# Mutating a minibinder against a DUF2442 protein

The target was a DUF2442 domain-containing protein from Campylobacterales. Its site consisted of β-strands with a backbone edge open to pairing, flanked by loops and a helix.

Target sequence: MNTLKSRELIQSVGFGNDKMYIEFNNNRVLTVPYSYTKKLANASLNDLKDYRLIANGMGIHFEKIDEDISIDGIIRDFGNETKRINISVSTSFLDLADQYAKEHNMSHSALLQKATMEYINLGRAKALK

Starting binder, 63 residues: MTKEERFAQFLKENGIYWSKPKGEMPAAELYERAKFFAEAVEESPILAIARRKFLKLEREAAQ

Structure prediction before any mutation:
Amino acid sequence: MNTLKSRELIQSVGFGNDKMYIEFNNNRVLTVPYSYTKKLANASLNDLKDYRLIANGMGIHFEKIDEDISIDGIIRDFGNETKRINISVSTSFLDLADQYAKEHNMSHSALLQKATMEYINLGRAKALK
Amino acid sequence: MTKEERFAQFLKENGIYWSKPKGEMPAAELYERAKFFAEAVEESPILAIARRKFLKLEREAAQ
């Protein structure tokens, strides 16, 4: 007996800027670059628009390029799982980040992720030209 | 055209396609999804970024 309500189900799919965006019903969005597979990397937007869900929502099928992509694989490869990293930053940067994080009730990790994603997204907006 | 329809056209002109598995989204729904993503705490998908740029261009054209 399956508990379908606990599974992440695809709500929408977007394509642009050489990336595929998969939104789940909990509003989590995973970004998959077309370089993920050789067939995606060589596909046009028109090839990708004609997708279907397969395996009871466990996979995506692209008919025109004959490609299947595992949803579990995408979550594993592009999911928002945490990973510890080591970085070196200037003392002045750290002091500023500490002050801002405390003033806004954020962790350093949350601040870095948010700021970095905003910077990346600005670059993507420029590429829309 | 409505603002929502102009946004949908902006997406097409910029090579962005966003749909449900069962078909295309109406322009109003596309705009609401873009607005939702722009207001989210998490990563901003390309749809949210596109909306932000679209609104900037619309403001500039109105000046």

The binder's short strand paired with target V13 and F15, while its second helix lay against target E23, N27 and V29. All structures and outcomes here were predicted rather than measured, so real binding may differ. Each variant was made from the incumbent, the best design up to that point.

## 1. F36→L + F37→M

In the binder's second helix, F36 rested on target N27, and F37 on target E23 and V29. Predicted binding was much weaker, and no reliable pose emerged. Both replacements were still hydrophobic, so the flat shape of one or both rings probably mattered.

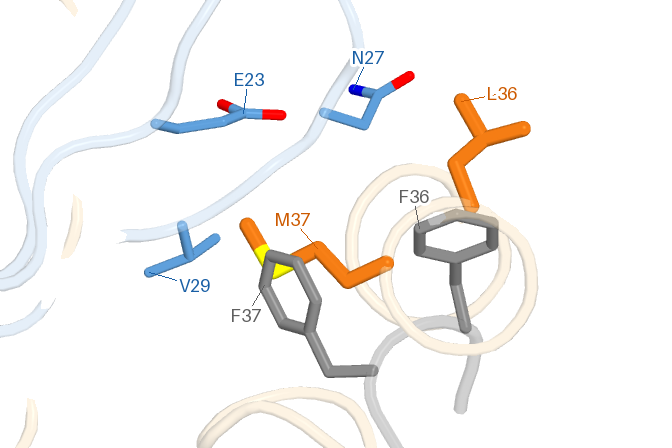
F36→L and F37→M beside target E23, N27 and V29, with old side chains gray, new ones orange and target residues blue. Here and below, any dashes link polar atoms that lie close in one sampled model; the text counts only contacts that most of the models share.

## 2. V41→Y + I46→V

Binder loop residue V41 had no steady contact, while I46, in the third helix, lay against target G16, N17 and Y21. Predicted binding improved, and both mutations were carried forward.

In a shifted pose, Y41 reached target K83 and I85, and the shorter V46 kept target N17 and Y21. The tyrosine may have added buried surface, or the valine allowed a better fit, but neither was tested alone.

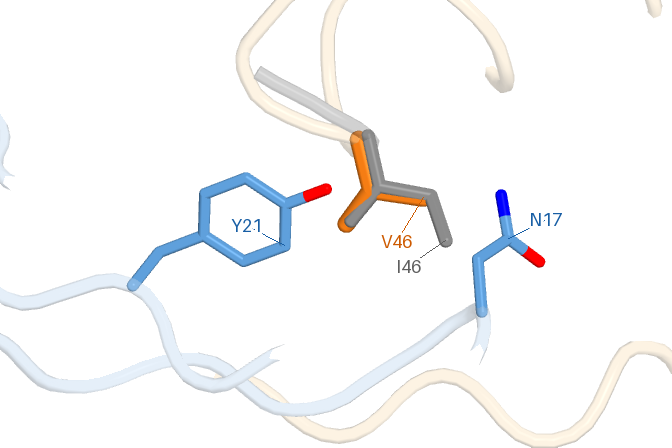
I46→V near target N17 and Y21, with the earlier binder overlaid on the variant's pose.

## 3. G15→Y + V46→F

The binder's loop residue G15 grazed target F15, G16 and L45, and V46 sat against target N17 and Y21. Predicted affinity was far lower, with no dependable placement. Either ring could have crowded the interface, and losing glycine may have strained the loop.

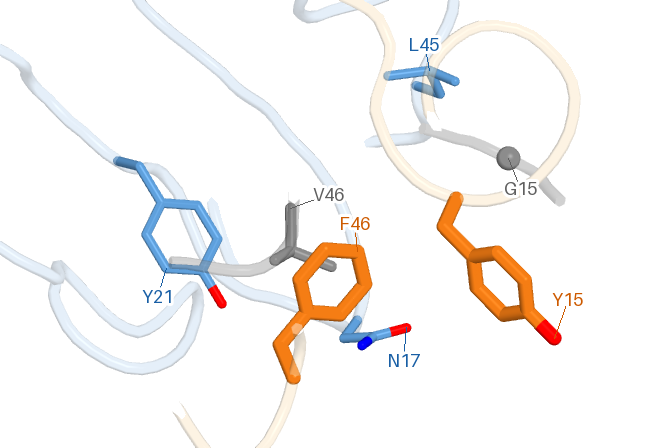
G15→Y and V46→F overlaid on the earlier pose, near target N17, Y21 and L45.

## 4. I16→F + V46→H

Just before the binder's strand, I16 made marginal contact with target F15, G16 and L45; V46 met target N17 and Y21. The pair brought a large predicted loss and an uncertain pose. Histidine may have been too bulky or polar for valine's place, though the new phenylalanine could also have been responsible.

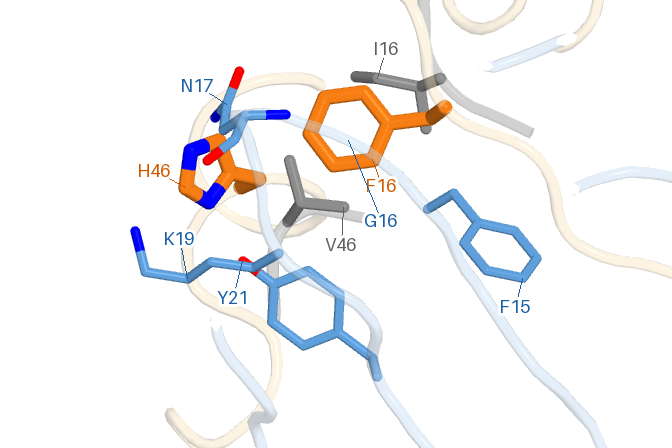
I16→F and V46→H overlaid on the earlier pose, near target F15, N17 and Y21.

## 5. G15→P + W18→E

Binder G15 lay at the interface's fringe, whereas strand residue W18 hydrogen-bonded to target S12 and covered target V13, G14 and Y21. Predicted binding was sharply reduced, and the binder found no clear position.

A glycine such as target G14 leaves room for a broad ring, which a charged glutamate would replace poorly. Proline may also have distorted the loop leading into the strand.

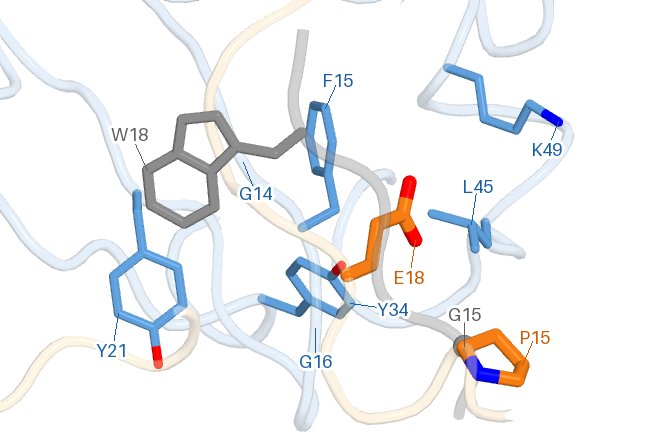
G15→P and W18→E overlaid on the earlier pose, near target G14, F15, Y21 and L45.

## 6. P21→M + E42→R

These binder loop residues touched separate patches, P21 at target L53 and E42 at target N86. The variant was predicted to bind much more weakly.

M21 still reached target L53, but R42 only brushed target N27. The pose moved, binder S19 lost its backbone hydrogen bond to target Y51, and binder P45 left target Y21 and V29. A looser loop or the reversed charge may have disturbed these other contacts.

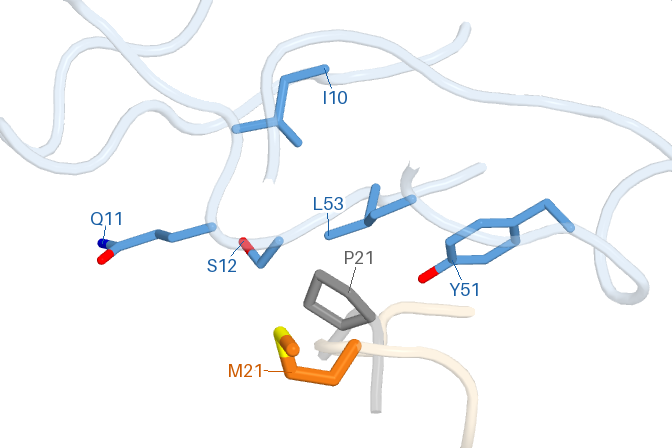
P21→M among target I10, Q11, S12, Y51 and L53.

## 7. I16→L + R33→M

Binder I16 was peripheral, but R33, in the second helix, formed a salt bridge with target E23 and a hydrogen bond to target N27. Predicted affinity fell steeply, leaving no trustworthy pose. Methionine's inability to pair with the acid was a plausible cause, although leucine may have contributed.

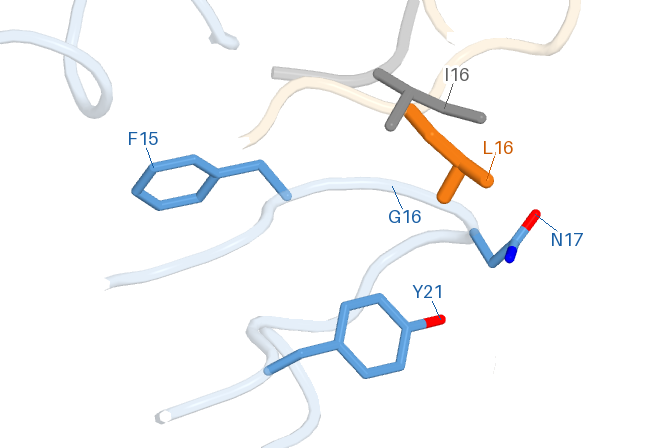
I16→L near target F15, G16, N17 and Y21.

## 8. I16→M + E39→L

Binder I16 skimmed target F15, G16 and L45, and E39, in the second helix, scarcely met target N86. Predicted binding was far weaker, with the pose unresolved. Such light contacts did not explain the loss.

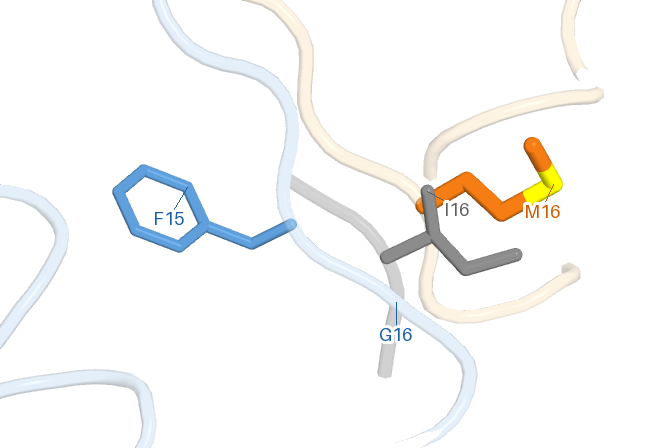
I16→M beside target F15 and G16.

## 9. W18→Q + Y41→I

The binder's W18 bonded to target S12 and lay across target V13, G14 and Y21, while Y41 leaned on target K83 and I85. A large predicted loss followed, without a credible complex. Glutamine could still donate a hydrogen bond and isoleucine was hydrophobic, which suggested that aromatic surface was missed at one or both positions.

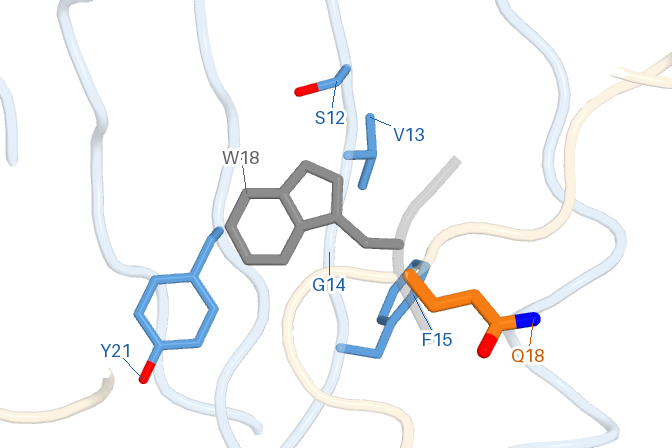
W18→Q overlaid on the earlier pose, near target S12, V13, G14 and Y21.

## 10. F37→L + E42→N

Binder F37 covered target E23 and V29, and E42 adjoined target N86. Predicted binding was greatly reduced, and no firm pose was found. Leucine may have underfilled the ring's space, but that could not be separated from the lost charge at 42.

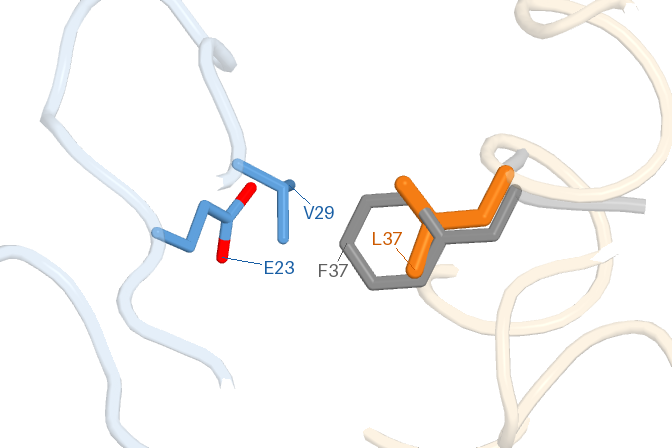
F37→L overlaid on the earlier pose, near target E23 and V29.

## 11. Y41→V + V46→Y

Binder Y41 contacted target K83 and I85, and V46 contacted target N17 and Y21. Predicted affinity was much lower, and the binder's placement was uncertain. Valine at 41 had made no steady contact in the starting design, and tyrosine, like the other rings tried at 46, may have been too large.

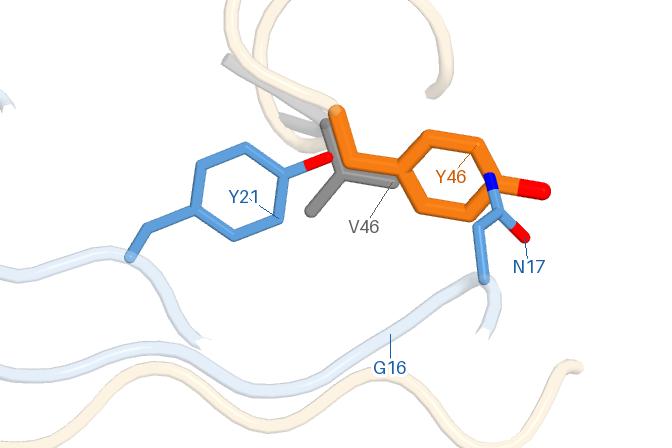
V46→Y overlaid on the earlier pose, near target G16, N17 and Y21.

## 12. I16→V + R33→N

Binder I16 touched the target only lightly, while R33 engaged target E23 and N27. This variant was predicted to bind far more weakly and had no reliable pose. Asparagine, though polar, probably lacked the reach and charge to replace arginine; valine's share was unknown.

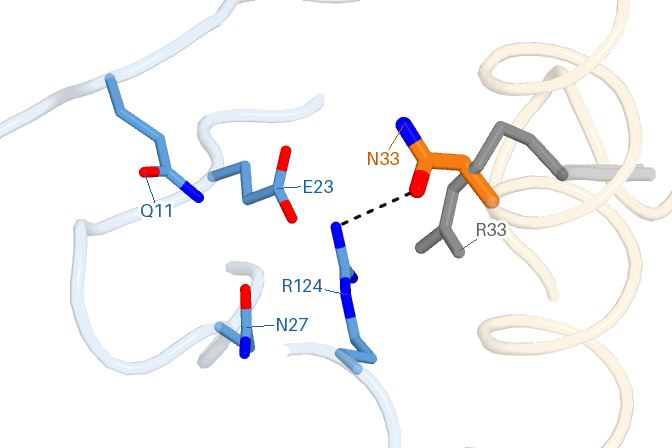
R33→N with target Q11, E23, N27 and R124.

## 13. K20→L + F37→M

Binder loop residue K20 made a backbone hydrogen bond to target Y51, and F37 pressed against target E23 and V29. Predicted binding weakened greatly.

M37 kept both partners, but L20 only grazed target Q11, S12 and Y51. As the pose shifted, binder P21 gained contact with target Y51, while binder S19 lost a hydrogen bond to it. Binder Y17 and P45 also lost their packing against target F15 and Y21, respectively. Either mutation may have unseated the strand.

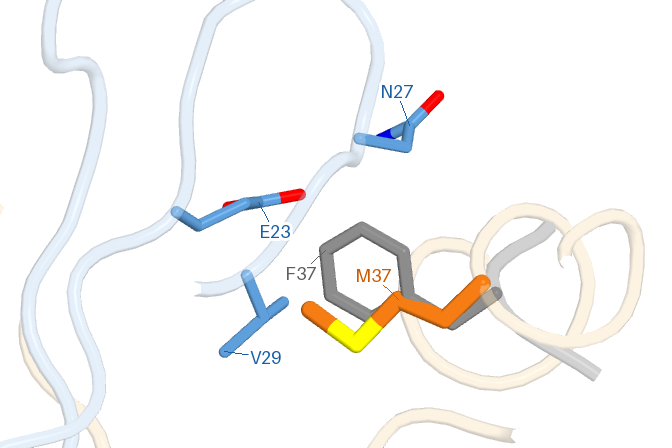
F37→M near target E23, N27 and V29, with the earlier binder overlaid on the variant's pose.

## 14. Y17→F + S44→E

Binder strand residue Y17 paired backbones with target F15 and nestled against target F15, L45 and K49. S44, in a binder loop, had no steady partner. Predicted binding was stronger, and this variant became the incumbent.

F17 kept the same contacts without the hydroxyl. E44 formed a salt bridge with target K19 and lay against target Y21, hydrogen-bonding to it. Nearby, target R84 gained packing from binder E42 and a salt bridge with binder E43. Matching an acidic loop to basic target residues was a likely benefit, though neither mutation was isolated.

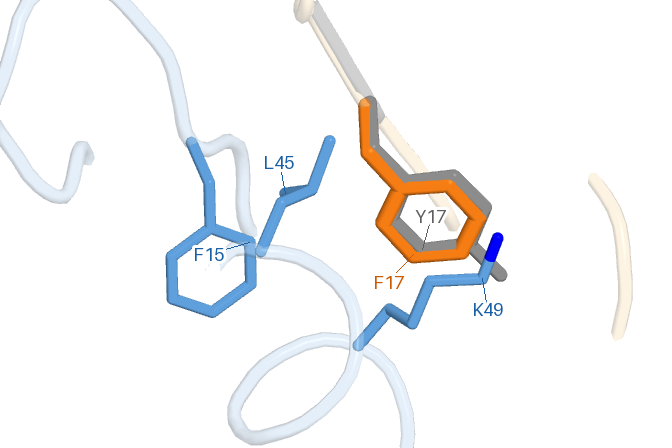
Y17→F among target F15, L45 and K49.

## 15. F37→W + E43→Y

Binder F37 sat on target E23 and V29, and loop residue E43 held the salt bridge with target R84. The predicted loss was large, with no well-defined complex. Tryptophan may have overfilled its site, while tyrosine could not supply the negative charge.

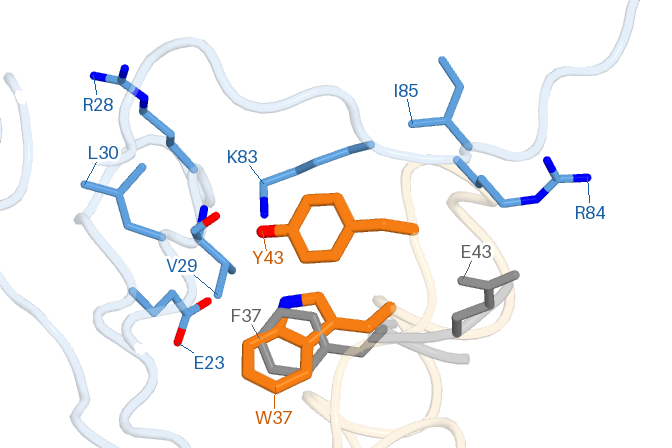
F37→W and E43→Y overlaid on the earlier pose, near target E23, V29 and R84.

## 16. F17→Y + R33→L

Binder F17 lay against target F15, L45 and K49, and R33 paired with target E23. Predicted affinity was lower.

Y17 reproduced the phenylalanine's contacts, but L33 merely brushed target S12, E23 and R124. Binder A40, Y41 and E42 lost contacts with target N86, I85 and R84, respectively. The missing salt bridge seemed the likelier cause, though the restored hydroxyl could not be excluded.

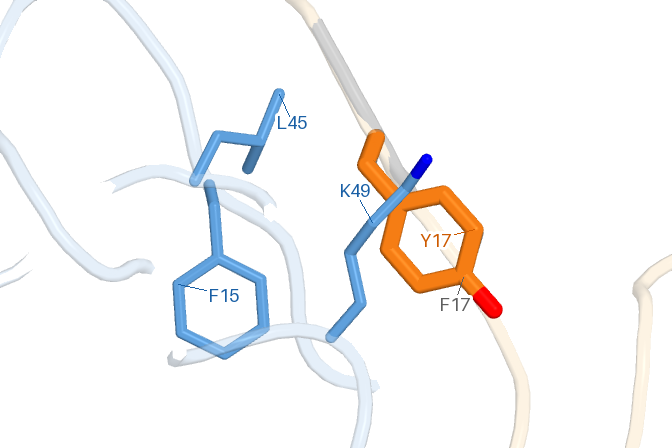
F17→Y near target F15, L45 and K49, with the earlier binder overlaid on the variant's pose.

## 17. Y41→W + P45→I

In the loop after the binder's second helix, Y41 touched target I85, and P45 touched target Y21 and V29. Predicted binding was much reduced.

In an altered pose, W41 had no steady contact and I45 kept only target V29. Binder K20 and A40 lost their backbone hydrogen bonds, and binder E42 left target R84. The larger ring or the loss of proline's rigidity may have reshaped the loop.

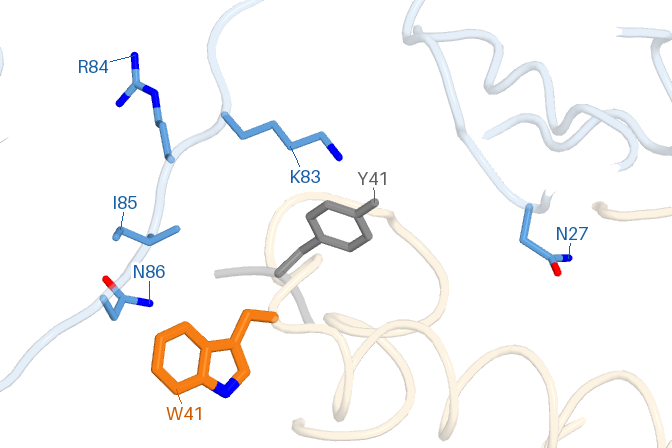
Y41→W near target K83, R84, I85 and N86.

## 18. A40→T + E44→V

Binder A40, ending the second helix, shared a backbone hydrogen bond with target N86, while E44 engaged target K19 and Y21. Predicted affinity dropped sharply, and no dependable pose remained. Valine could not replace glutamate's polar contacts, and β-branched threonine may have disturbed the helix end.

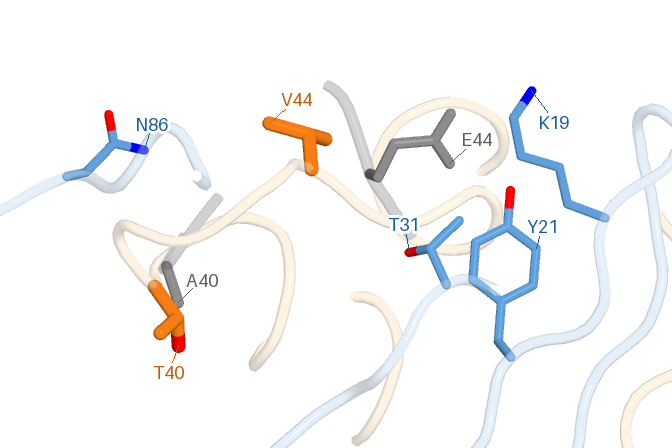
A40→T and E44→V overlaid on the earlier pose, near target K19, Y21 and N86.

## 19. P21→S + E44→Q

Binder P21 rested on target L53, and E44 bridged target K19 and Y21. The variant was predicted to bind much more weakly and could not be placed reliably. Glutamine kept glutamate's size and could hydrogen-bond, hinting that charge mattered, but serine may equally have loosened the loop after the strand.

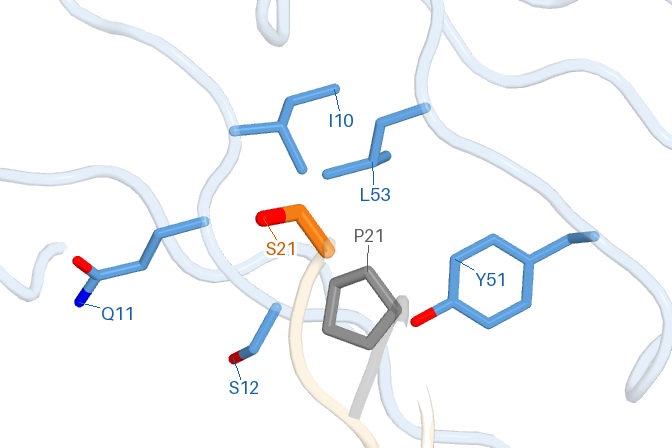
P21→S among target I10, Q11, S12, Y51 and L53.

## The final design

The best design was variant 14, carrying Y17→F + V41→Y + S44→E + I46→V. Its predicted binding was far stronger than the starting design's, and its interface was modelled with confidence.

Final sequence: MTKEERFAQFLKENGIFWSKPKGEMPAAELYERAKFFAEAYEEEPVLAIARRKFLKLEREAAQ

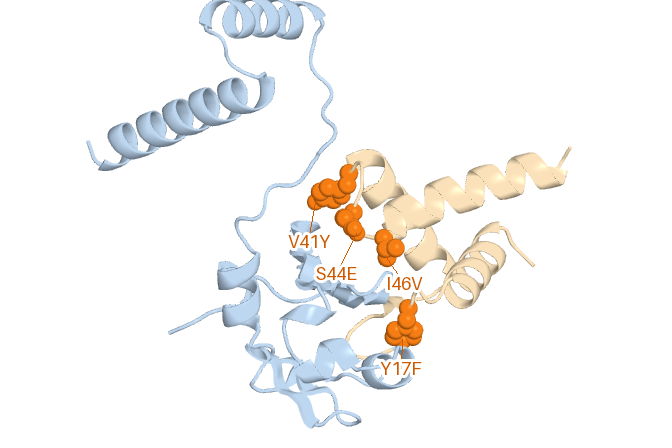
The final complex, with the target pale blue, the binder pale orange and side chains that differ from the start as orange spheres.

## What the predictions favored

The predictions favored a binder strand paired with target V13 and F15, with an aromatic ring at 17 against target L45 and K49 and tryptophan at 18 over target G14. In the second helix, they favored arginine at 33 opposite target E23, and phenylalanines at 36 and 37 over target N27 and V29.

Beyond that helix, the preferred binder bonded A40's backbone to target N86, set tyrosine at 41 on target I85, and offered glutamates at 43 and 44 to target R84 and K19. Prolines at 21 and 45 and a compact valine at 46 completed the packing.

Because mutations came in pairs, each preference remained an inference. The predictions argued against rings at 46, smaller polar residues at 18, resizing the ring at 37, replacing the interface prolines, and removing the charges at 33, 43 or 44.